The target was a PilZ domain-containing protein from unclassified Acidobacteriota.

Target sequence: MKINSIVIVNLLAPKQRFFGRLQDISTAGVTVRGIDLDAFEDWIENIQGHEESGVQPTTIFFPLHRVEKIILDEGIGAIPSLSNTFLTKVGCSVEDYLE

Starting nanobody, numbered sequentially along the chain: EVQLVESGGGLVKPGGSLRLSCAASGFTIINSALAWFRQAPGKEREFVSAISLKDDTYYADSVKGRFTISRDNAKNSLYLQMNSLRAEDTAVYYCAARERRGSYPLGIYWGQGTLVTVSS

Modelled complex:
């Protein structure tokens, strides 16, 4: 799992899935620039609707005790990655919007 | 006034090739994410190809290995080289440019479309 990979962070206390670009990982925790995964489709719809407001990425540090696991965003069988879903719906690389 | 104008569409036999062009005016493409979409009659518009600000290229699975996207910043133009054309490639092809504003894509522009027909 390399820095700048697109990942999903599964979190505990409370349970949350955070989608984004992995900026840092250490014994203290992880830093991700991204969005709550529950907001992913709303993010795409706002972009497709040309709305200037709505869901936007943030840069968040999660203490390690909150991190259950970090999953690489990749396709699994016939299920496309979230990055590919973003690309095909928006027409742009998701990495351009997670800087 | 921003414009994107597609050209190069036409009628071609299966296995043939076409090169689509998209000329931009009113803005410079160097700061835009650029893409091709297509829409077949009675179908939703679908993604074909994209080129990022860093010139990374992306393709729909259905066109990988057959289509090549490129840009020419000096001519302010986007291109799509389409080889080994199939009947399923018949559609109106649109170019699109998205302005980058921080992490939120704003200012999307569409061309008028150019018709590609692949038929015996």
């Amino acid at each position: 799992m390399k820095i700048n990979s697109i990942v999903i962070v599964n979190l505990l206390a409370p349970k949350q899935r955070f989608f984004g670009r992995l900026q840092d990982i250490s014994t203290a925790g992880v830093t991700v620039r991204g969005i709550d995964l529950d907001a992913f489709e709303d993010w795409i719809e706002n972009i497709q609707g040309h709305e200037e407001s709505g869901v936007q990425p943030t840069t968040i540090f999660f203490p390690l005790h909150r991190v259950e696991k970090i999953i690489l965003d990749e396709g699994i069988g016939a299920i496309p990655s979230l990055s590919n879903t973003f690309l095909t719906k928006v027409g742009c690389s998701v990495e351009d919007y997670l800087e | 006034e921003v414009q994107l104008v597609e050209s190069g569409g036409g009628l071609v036999k299966p296995g043939g090739s076409l090169r689509l062009s998209c000329a931009a005016s009113g803005f410079t493409i160097i700061n835009s994410a650029l893409a091709w979409f297509r829409q077949a009659p009675g179908k939703e518009r679908e993604f074909v190809s994209a080129i990022s600000l860093k010139d990374d290229t992306y393709y729909a699975d259905s066109v990988k290995g057959r289509f090549t996207i490129s840009r020419d910043n000096a001519k302010n133009s986007l291109y799509l080289q389409m080889n080994s054309l199939r009947a399923e490639d018949t559609a109106v092809y649109y170019c699109a440019a998205r302005e980058r504003r921080g992490s939120y894509p704003l200012g999307i522009y569409w061309g008028q479309g150019t018709l590609v027909t692949v038929s015996s």

All structures and binding outcomes here are computer predictions, not measurements.

Trial 1 was R100Y in the binder's CDR3. My read of the prediction: probably a large loss in affinity. The arginine had formed a salt bridge with target E99 and a hydrogen bond to the backbone of target D96, while the tyrosine variant could not be placed reliably. A neutral ring cannot make that salt bridge, and in this background tyrosine apparently offered nothing to compensate.

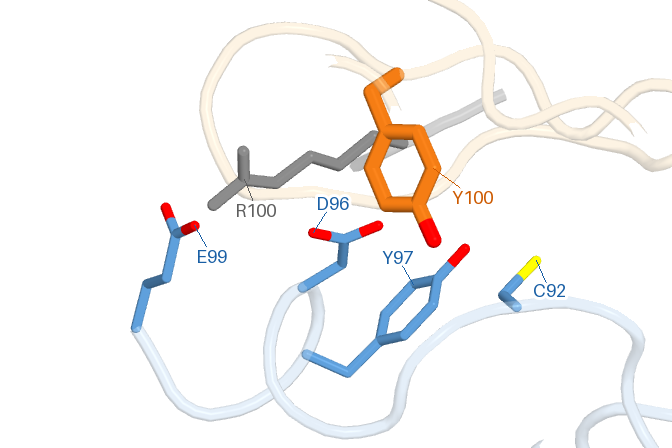
R100Y overlaid on the baseline pose, with the old side chain gray, the new one orange, and target C92, D96, Y97 and E99 blue. Throughout, dashed lines are the polar contacts of just the one model drawn; the text counts only contacts that most of the models share.

Trial 2 tried R100N, and the calculations indicated that it strongly disfavored complex formation. No trustworthy pose emerged. Asparagine can donate hydrogen bonds, but it is short and uncharged, so it probably gave up the links to target D96 and E99 without adding useful packing.

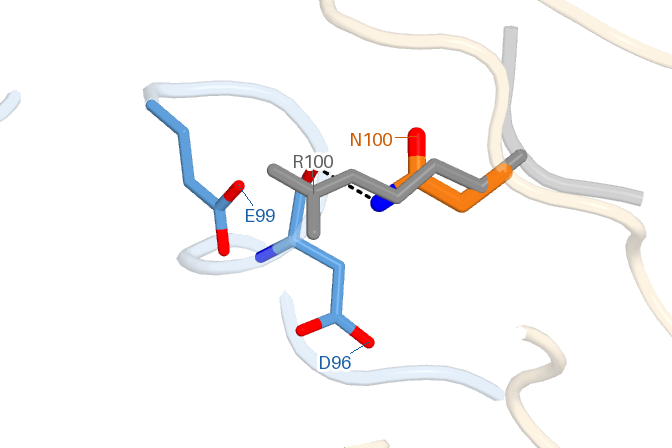
R100N, shown with target D96 and E99.

In trial 3, with K54Y in CDR2, the binder was predicted to bind much worse. The lysine had only grazed target E99, and the variant had no dependable pose. Losing a positive charge near an acidic residue may have mattered, but so light a contact does not explain the size of the drop.

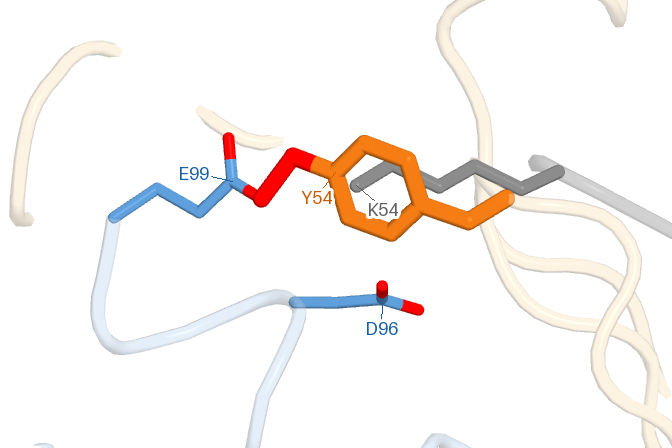
K54Y beside target D96 and E99.

Trial 4 made Y58N in CDR2, and modelled recognition of the target deteriorated sharply. The tyrosine had rested against target L87 and S93. The variant's position was uncertain, but I suspect a small polar amide could not replace a broad ring against the leucine.

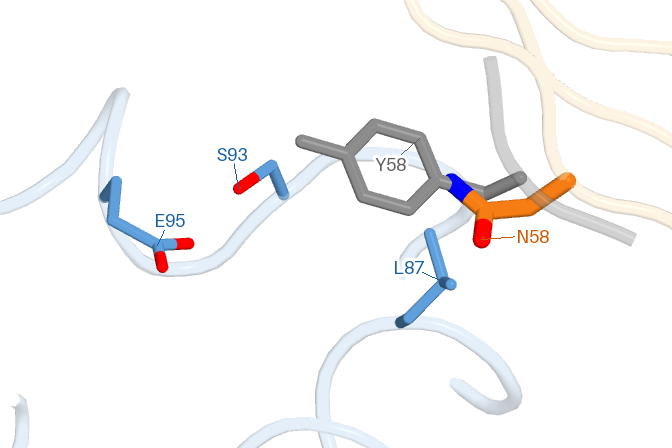
Y58N with target L87, S93 and E95.

Trial 5 was Y58R, which I read as a large predicted loss in affinity. Again, the packing on target L87 and S93 gave way to an unresolved pose. Arginine has plenty of length, so together with the asparagine result, this suggested a need for a flat, largely nonpolar surface.

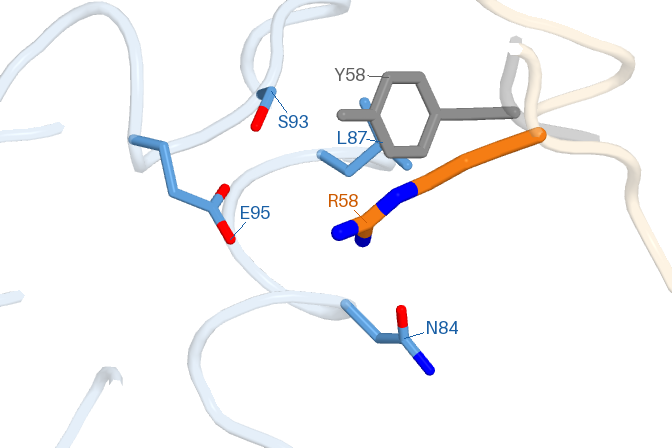
Y58R near target N84, L87, S93 and E95.

For trial 6, the calculations indicated that S52M in CDR2 weighed heavily against complex formation. The serine had made only glancing contact with target D96, and no convincing complex was found with methionine. The longer side chain may have crowded the interface, though the contacts alone did not settle that.

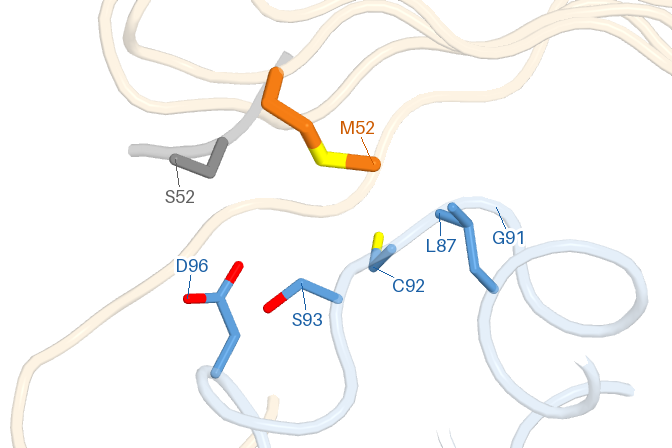
S52M alongside target L87, G91, C92, S93 and D96.

With A33I in CDR1 for trial 7, the binder was expected to bind far less well. The alanine's methyl group had sat against target C92, whereas the isoleucine variant lacked a reliable pose. Both residues are hydrophobic, so the likely problem was fitting a bulky, branched side chain into a close contact.

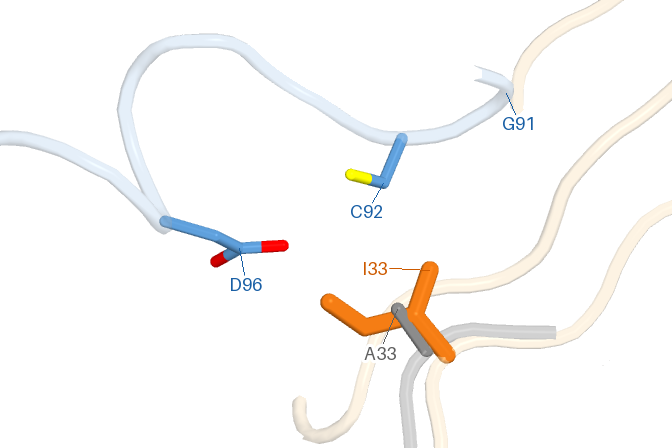
A33I with target G91, C92 and D96.

Trial 8 introduced Y104E in CDR3, and predicted recognition deteriorated. The ring had lain against target I47, E52 and Q56; where the glutamate would sit was unclear. The swap removed packing surface and may also have brought a negative charge close to target E52.

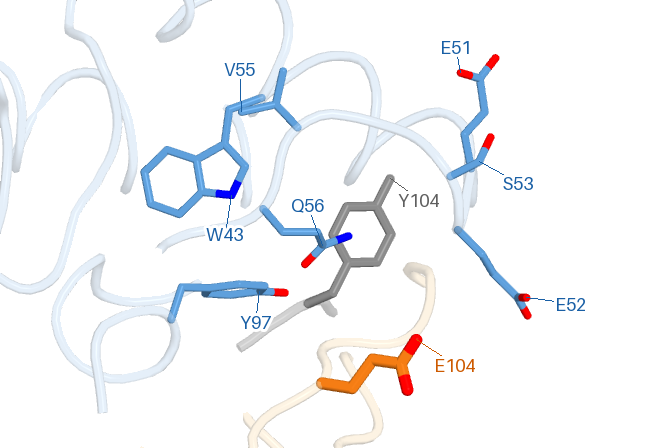
Y104E among target W43, E51, E52, S53, V55, Q56 and Y97.

Trial 9 was R98K in CDR3. My reading of the model: probably a loss in affinity. The arginine had hydrogen-bonded to the backbone of target I47 and V90 and packed against target V90 and C92. Lysine kept the charge but yielded no clear pose, hinting that the shape and bonding geometry of the flat guanidinium group mattered more.

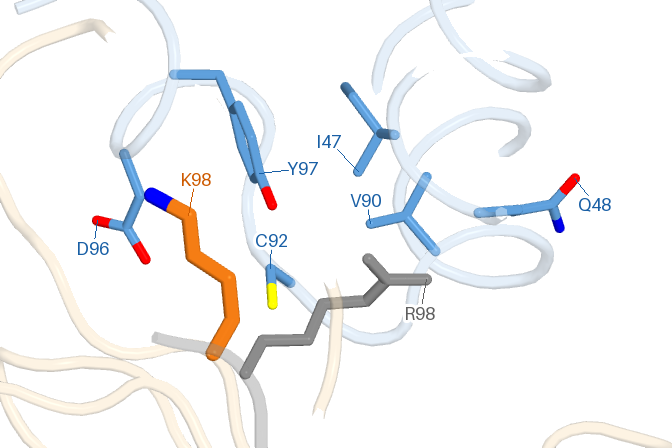
R98K with target I47, Q48, V90, C92, D96 and Y97.

In trial 10, Y104L was calculated to disfavor complex formation. No well-defined contacts replaced those of the tyrosine with target I47, E52 and Q56. Since leucine is neutral, charge repulsion could not explain both swaps here, and loss of the large aromatic side chain seemed the simpler shared cause.

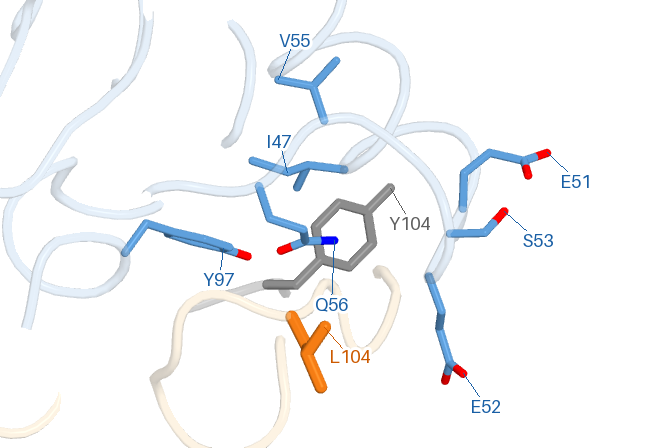
Y104L among target I47, E51, E52, S53, V55, Q56 and Y97.

With R98I in place for trial 11, predicted binding was much weaker. The variant could not be positioned with confidence. An isoleucine side chain has no hydrogen-bond donor, so it presumably left the target backbone at I47 and V90 without the partner that arginine had supplied.

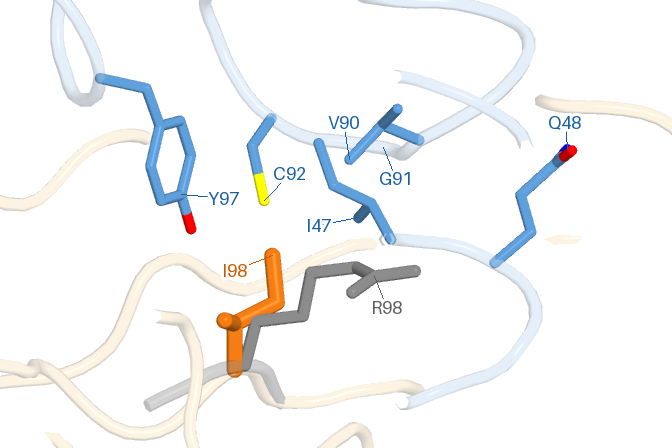
R98I overlaid on the baseline pose, with target I47, Q48, V90, G91, C92 and Y97.

Trial 12 made S103F in CDR3, and computed recognition declined. The serine had hydrogen-bonded to target R33 and touched target P57, while the variant's pose was unreliable. Phenylalanine both removes the hydroxyl and adds considerable bulk, and either change could have been responsible.

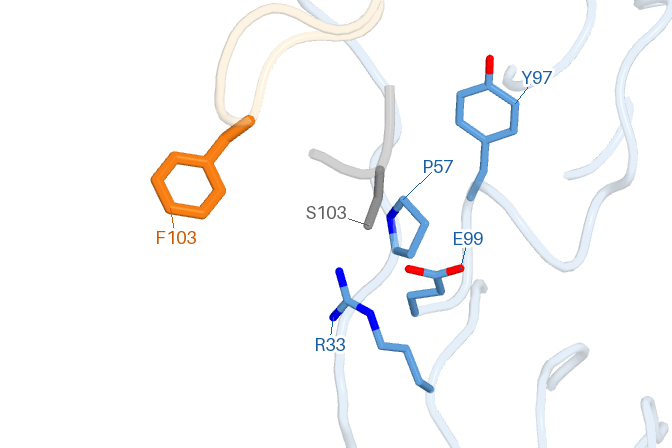
S103F overlaid on the baseline pose, with target R33, P57, Y97 and E99.

Trial 13 was R98H. My read of the prediction: probably a gain in affinity. Histidine lost the hydrogen bond to the backbone of target I47 but kept the one to V90, and its packing extended from target V90 and C92 to include G91 and Y97. Elsewhere, binder F37 gained contact with target K89 and V90, binder I108 met target I47, and binder Y104 lost contact with target E52.

Like arginine, and unlike lysine or isoleucine, histidine carries a planar group that can donate a hydrogen bond. I inferred that its compact ring satisfied the target backbone while fitting the surrounding surface better. R98H was carried forward as the new baseline.

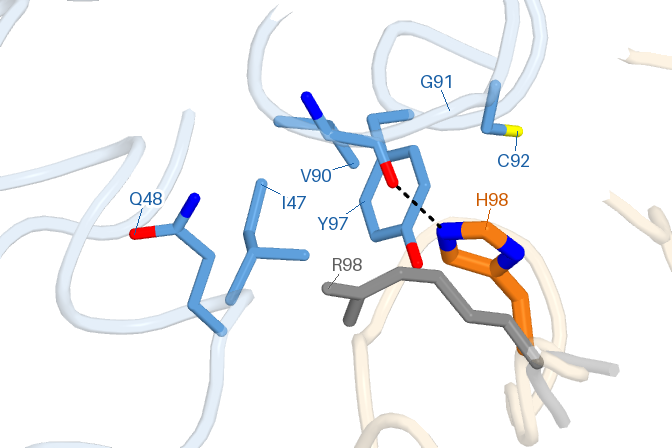
R98H with target I47, Q48, V90, G91, C92 and Y97.

Trial 14 added A50I in CDR2, which the calculations showed strongly disfavoring the complex. The alanine had just brushed target L87 and G91; isoleucine packed against both and against target C92. However, binder F47 lost its contacts with target L87 and G91, and binder I108 lost target Q48. The binder's own E99 gained a hydrogen bond to target H50 but came close to the like-charged target E52, while binder W110 bonded to the backbone of target Q48.

The added bulk seemed to displace F47 and shift the interface, at a cost the new contacts did not repay. The baseline kept A50.

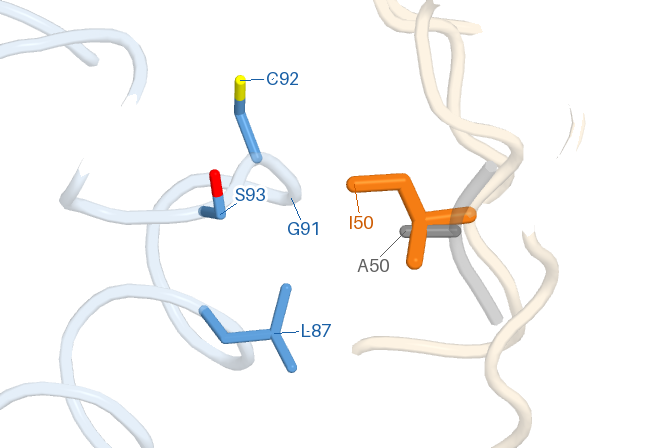
A50I beside target L87, G91, C92 and S93.

With L106I in CDR3 for trial 15, the binder was predicted to bind better. In the baseline, the leucine had no consistent contact with the target, whereas isoleucine packed against target H50 and E52. The two side chains are the same size, so branching closer to the backbone may have presented this one more effectively to the target. L106I joined R98H in the baseline.

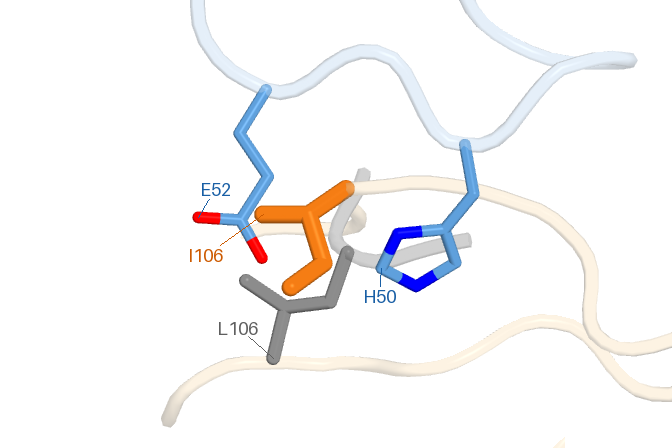
L106I with target H50 and E52.

Trial 16 made R100F, and modelled recognition improved. In this baseline, the arginine had contributed just its salt bridge to target E99. Phenylalanine traded that for packing against target C92, D96 and Y97. Binder A33 regained contact with target C92, and binder L53 gained packing and a hydrogen bond from its backbone to target D96. In exchange, binder F37 lost target K89, and binder H98 lost packing and a backbone hydrogen bond at target G91.

Covering this patch with a nonpolar ring was apparently worth more than the salt bridge. Tyrosine may have fared differently in trial 1 because of its hydroxyl, but it was tested without R98H and L106I, so the background could equally have mattered. R100F was kept.

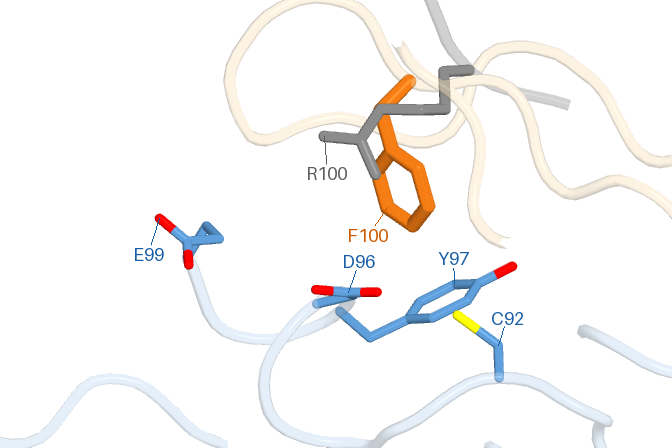
R100F with target C92, D96, Y97 and E99.

Trial 17 was Y58F, and my read was probably no real difference in predicted affinity. Phenylalanine lay against target L87 and S93 just as tyrosine had. Taken with the asparagine and arginine swaps, this suggested that the ring did the work and the hydroxyl was dispensable. The baseline retained Y58.

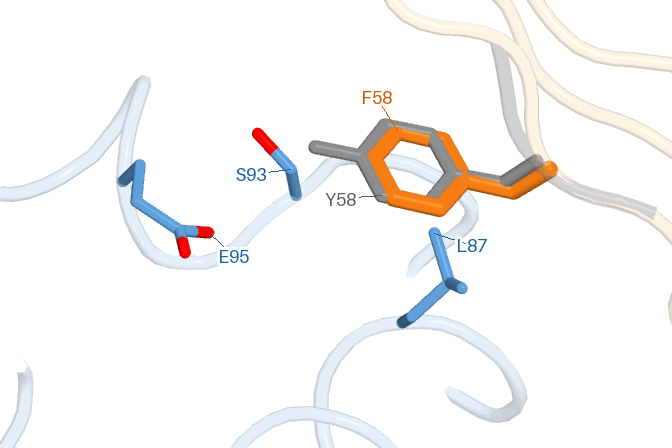
Y58F near target L87, S93 and E95.

For trial 18, the calculations indicated that A33L strongly disfavored complex formation. The alanine had nestled against target C92, and leucine produced no credible pose. As with isoleucine, there was probably too little room, wherever the side chain branched. The baseline kept A33.

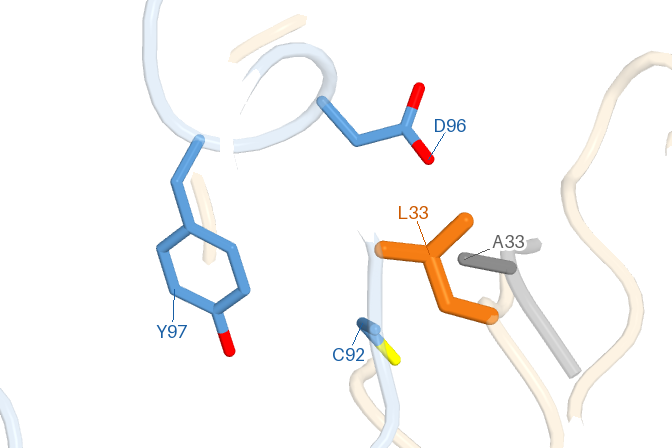
A33L with target C92, D96 and Y97.

The best design carried R98H, R100F and L106I, had a confidently modelled interface, and was predicted to bind far better than the starting nanobody.

Final sequence: EVQLVESGGGLVKPGGSLRLSCAASGFTIINSALAWFRQAPGKEREFVSAISLKDDTYYADSVKGRFTISRDNAKNSLYLQMNSLRAEDTAVYYCAAHEFRGSYPIGIYWGQGTLVTVSS

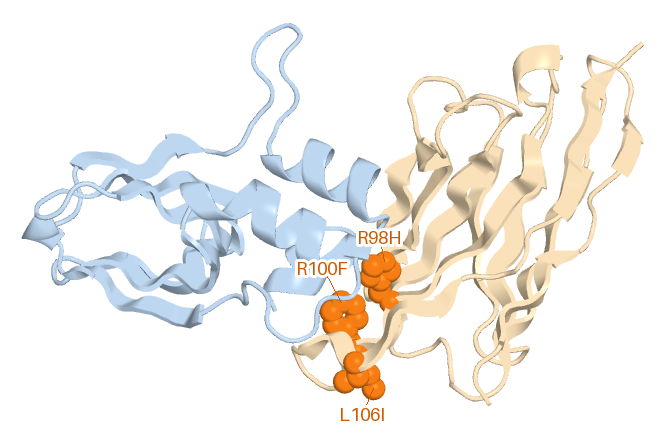
The final complex, with the target pale blue, the binder pale orange, and side chains that differ from the start as orange spheres.

Overall, the predictions favored a binder that fitted closely around the target stretch from L87 to Y97. At binder position 98 they preferred histidine, a compact ring that hydrogen-bonded to the target's V90 backbone and, in the final model, to Y97. With H98 and I106 present, they preferred phenylalanine at 100 against target C92, D96 and Y97. Binder position 58 called for an aromatic ring against target L87, with or without a hydroxyl. The binder's framework residues F37 and F47 completed the packing around target G91.

The predictions also favored keeping binder K54, which ended in a salt bridge with target E99, along with binder S103 and Y104, though all three were tested only in the starting background. Isoleucine beat leucine at 106, but neither it nor Y104 made a steady contact in the final model, so their roles remained uncertain.

The clearest thing to avoid was extra bulk at binder A33, A50 and S52, where every enlargement sharply reduced predicted binding. The predictions also went against removing the ring at 58, placing lysine or isoleucine at 98 and, at least in the starting design, placing asparagine or tyrosine at 100.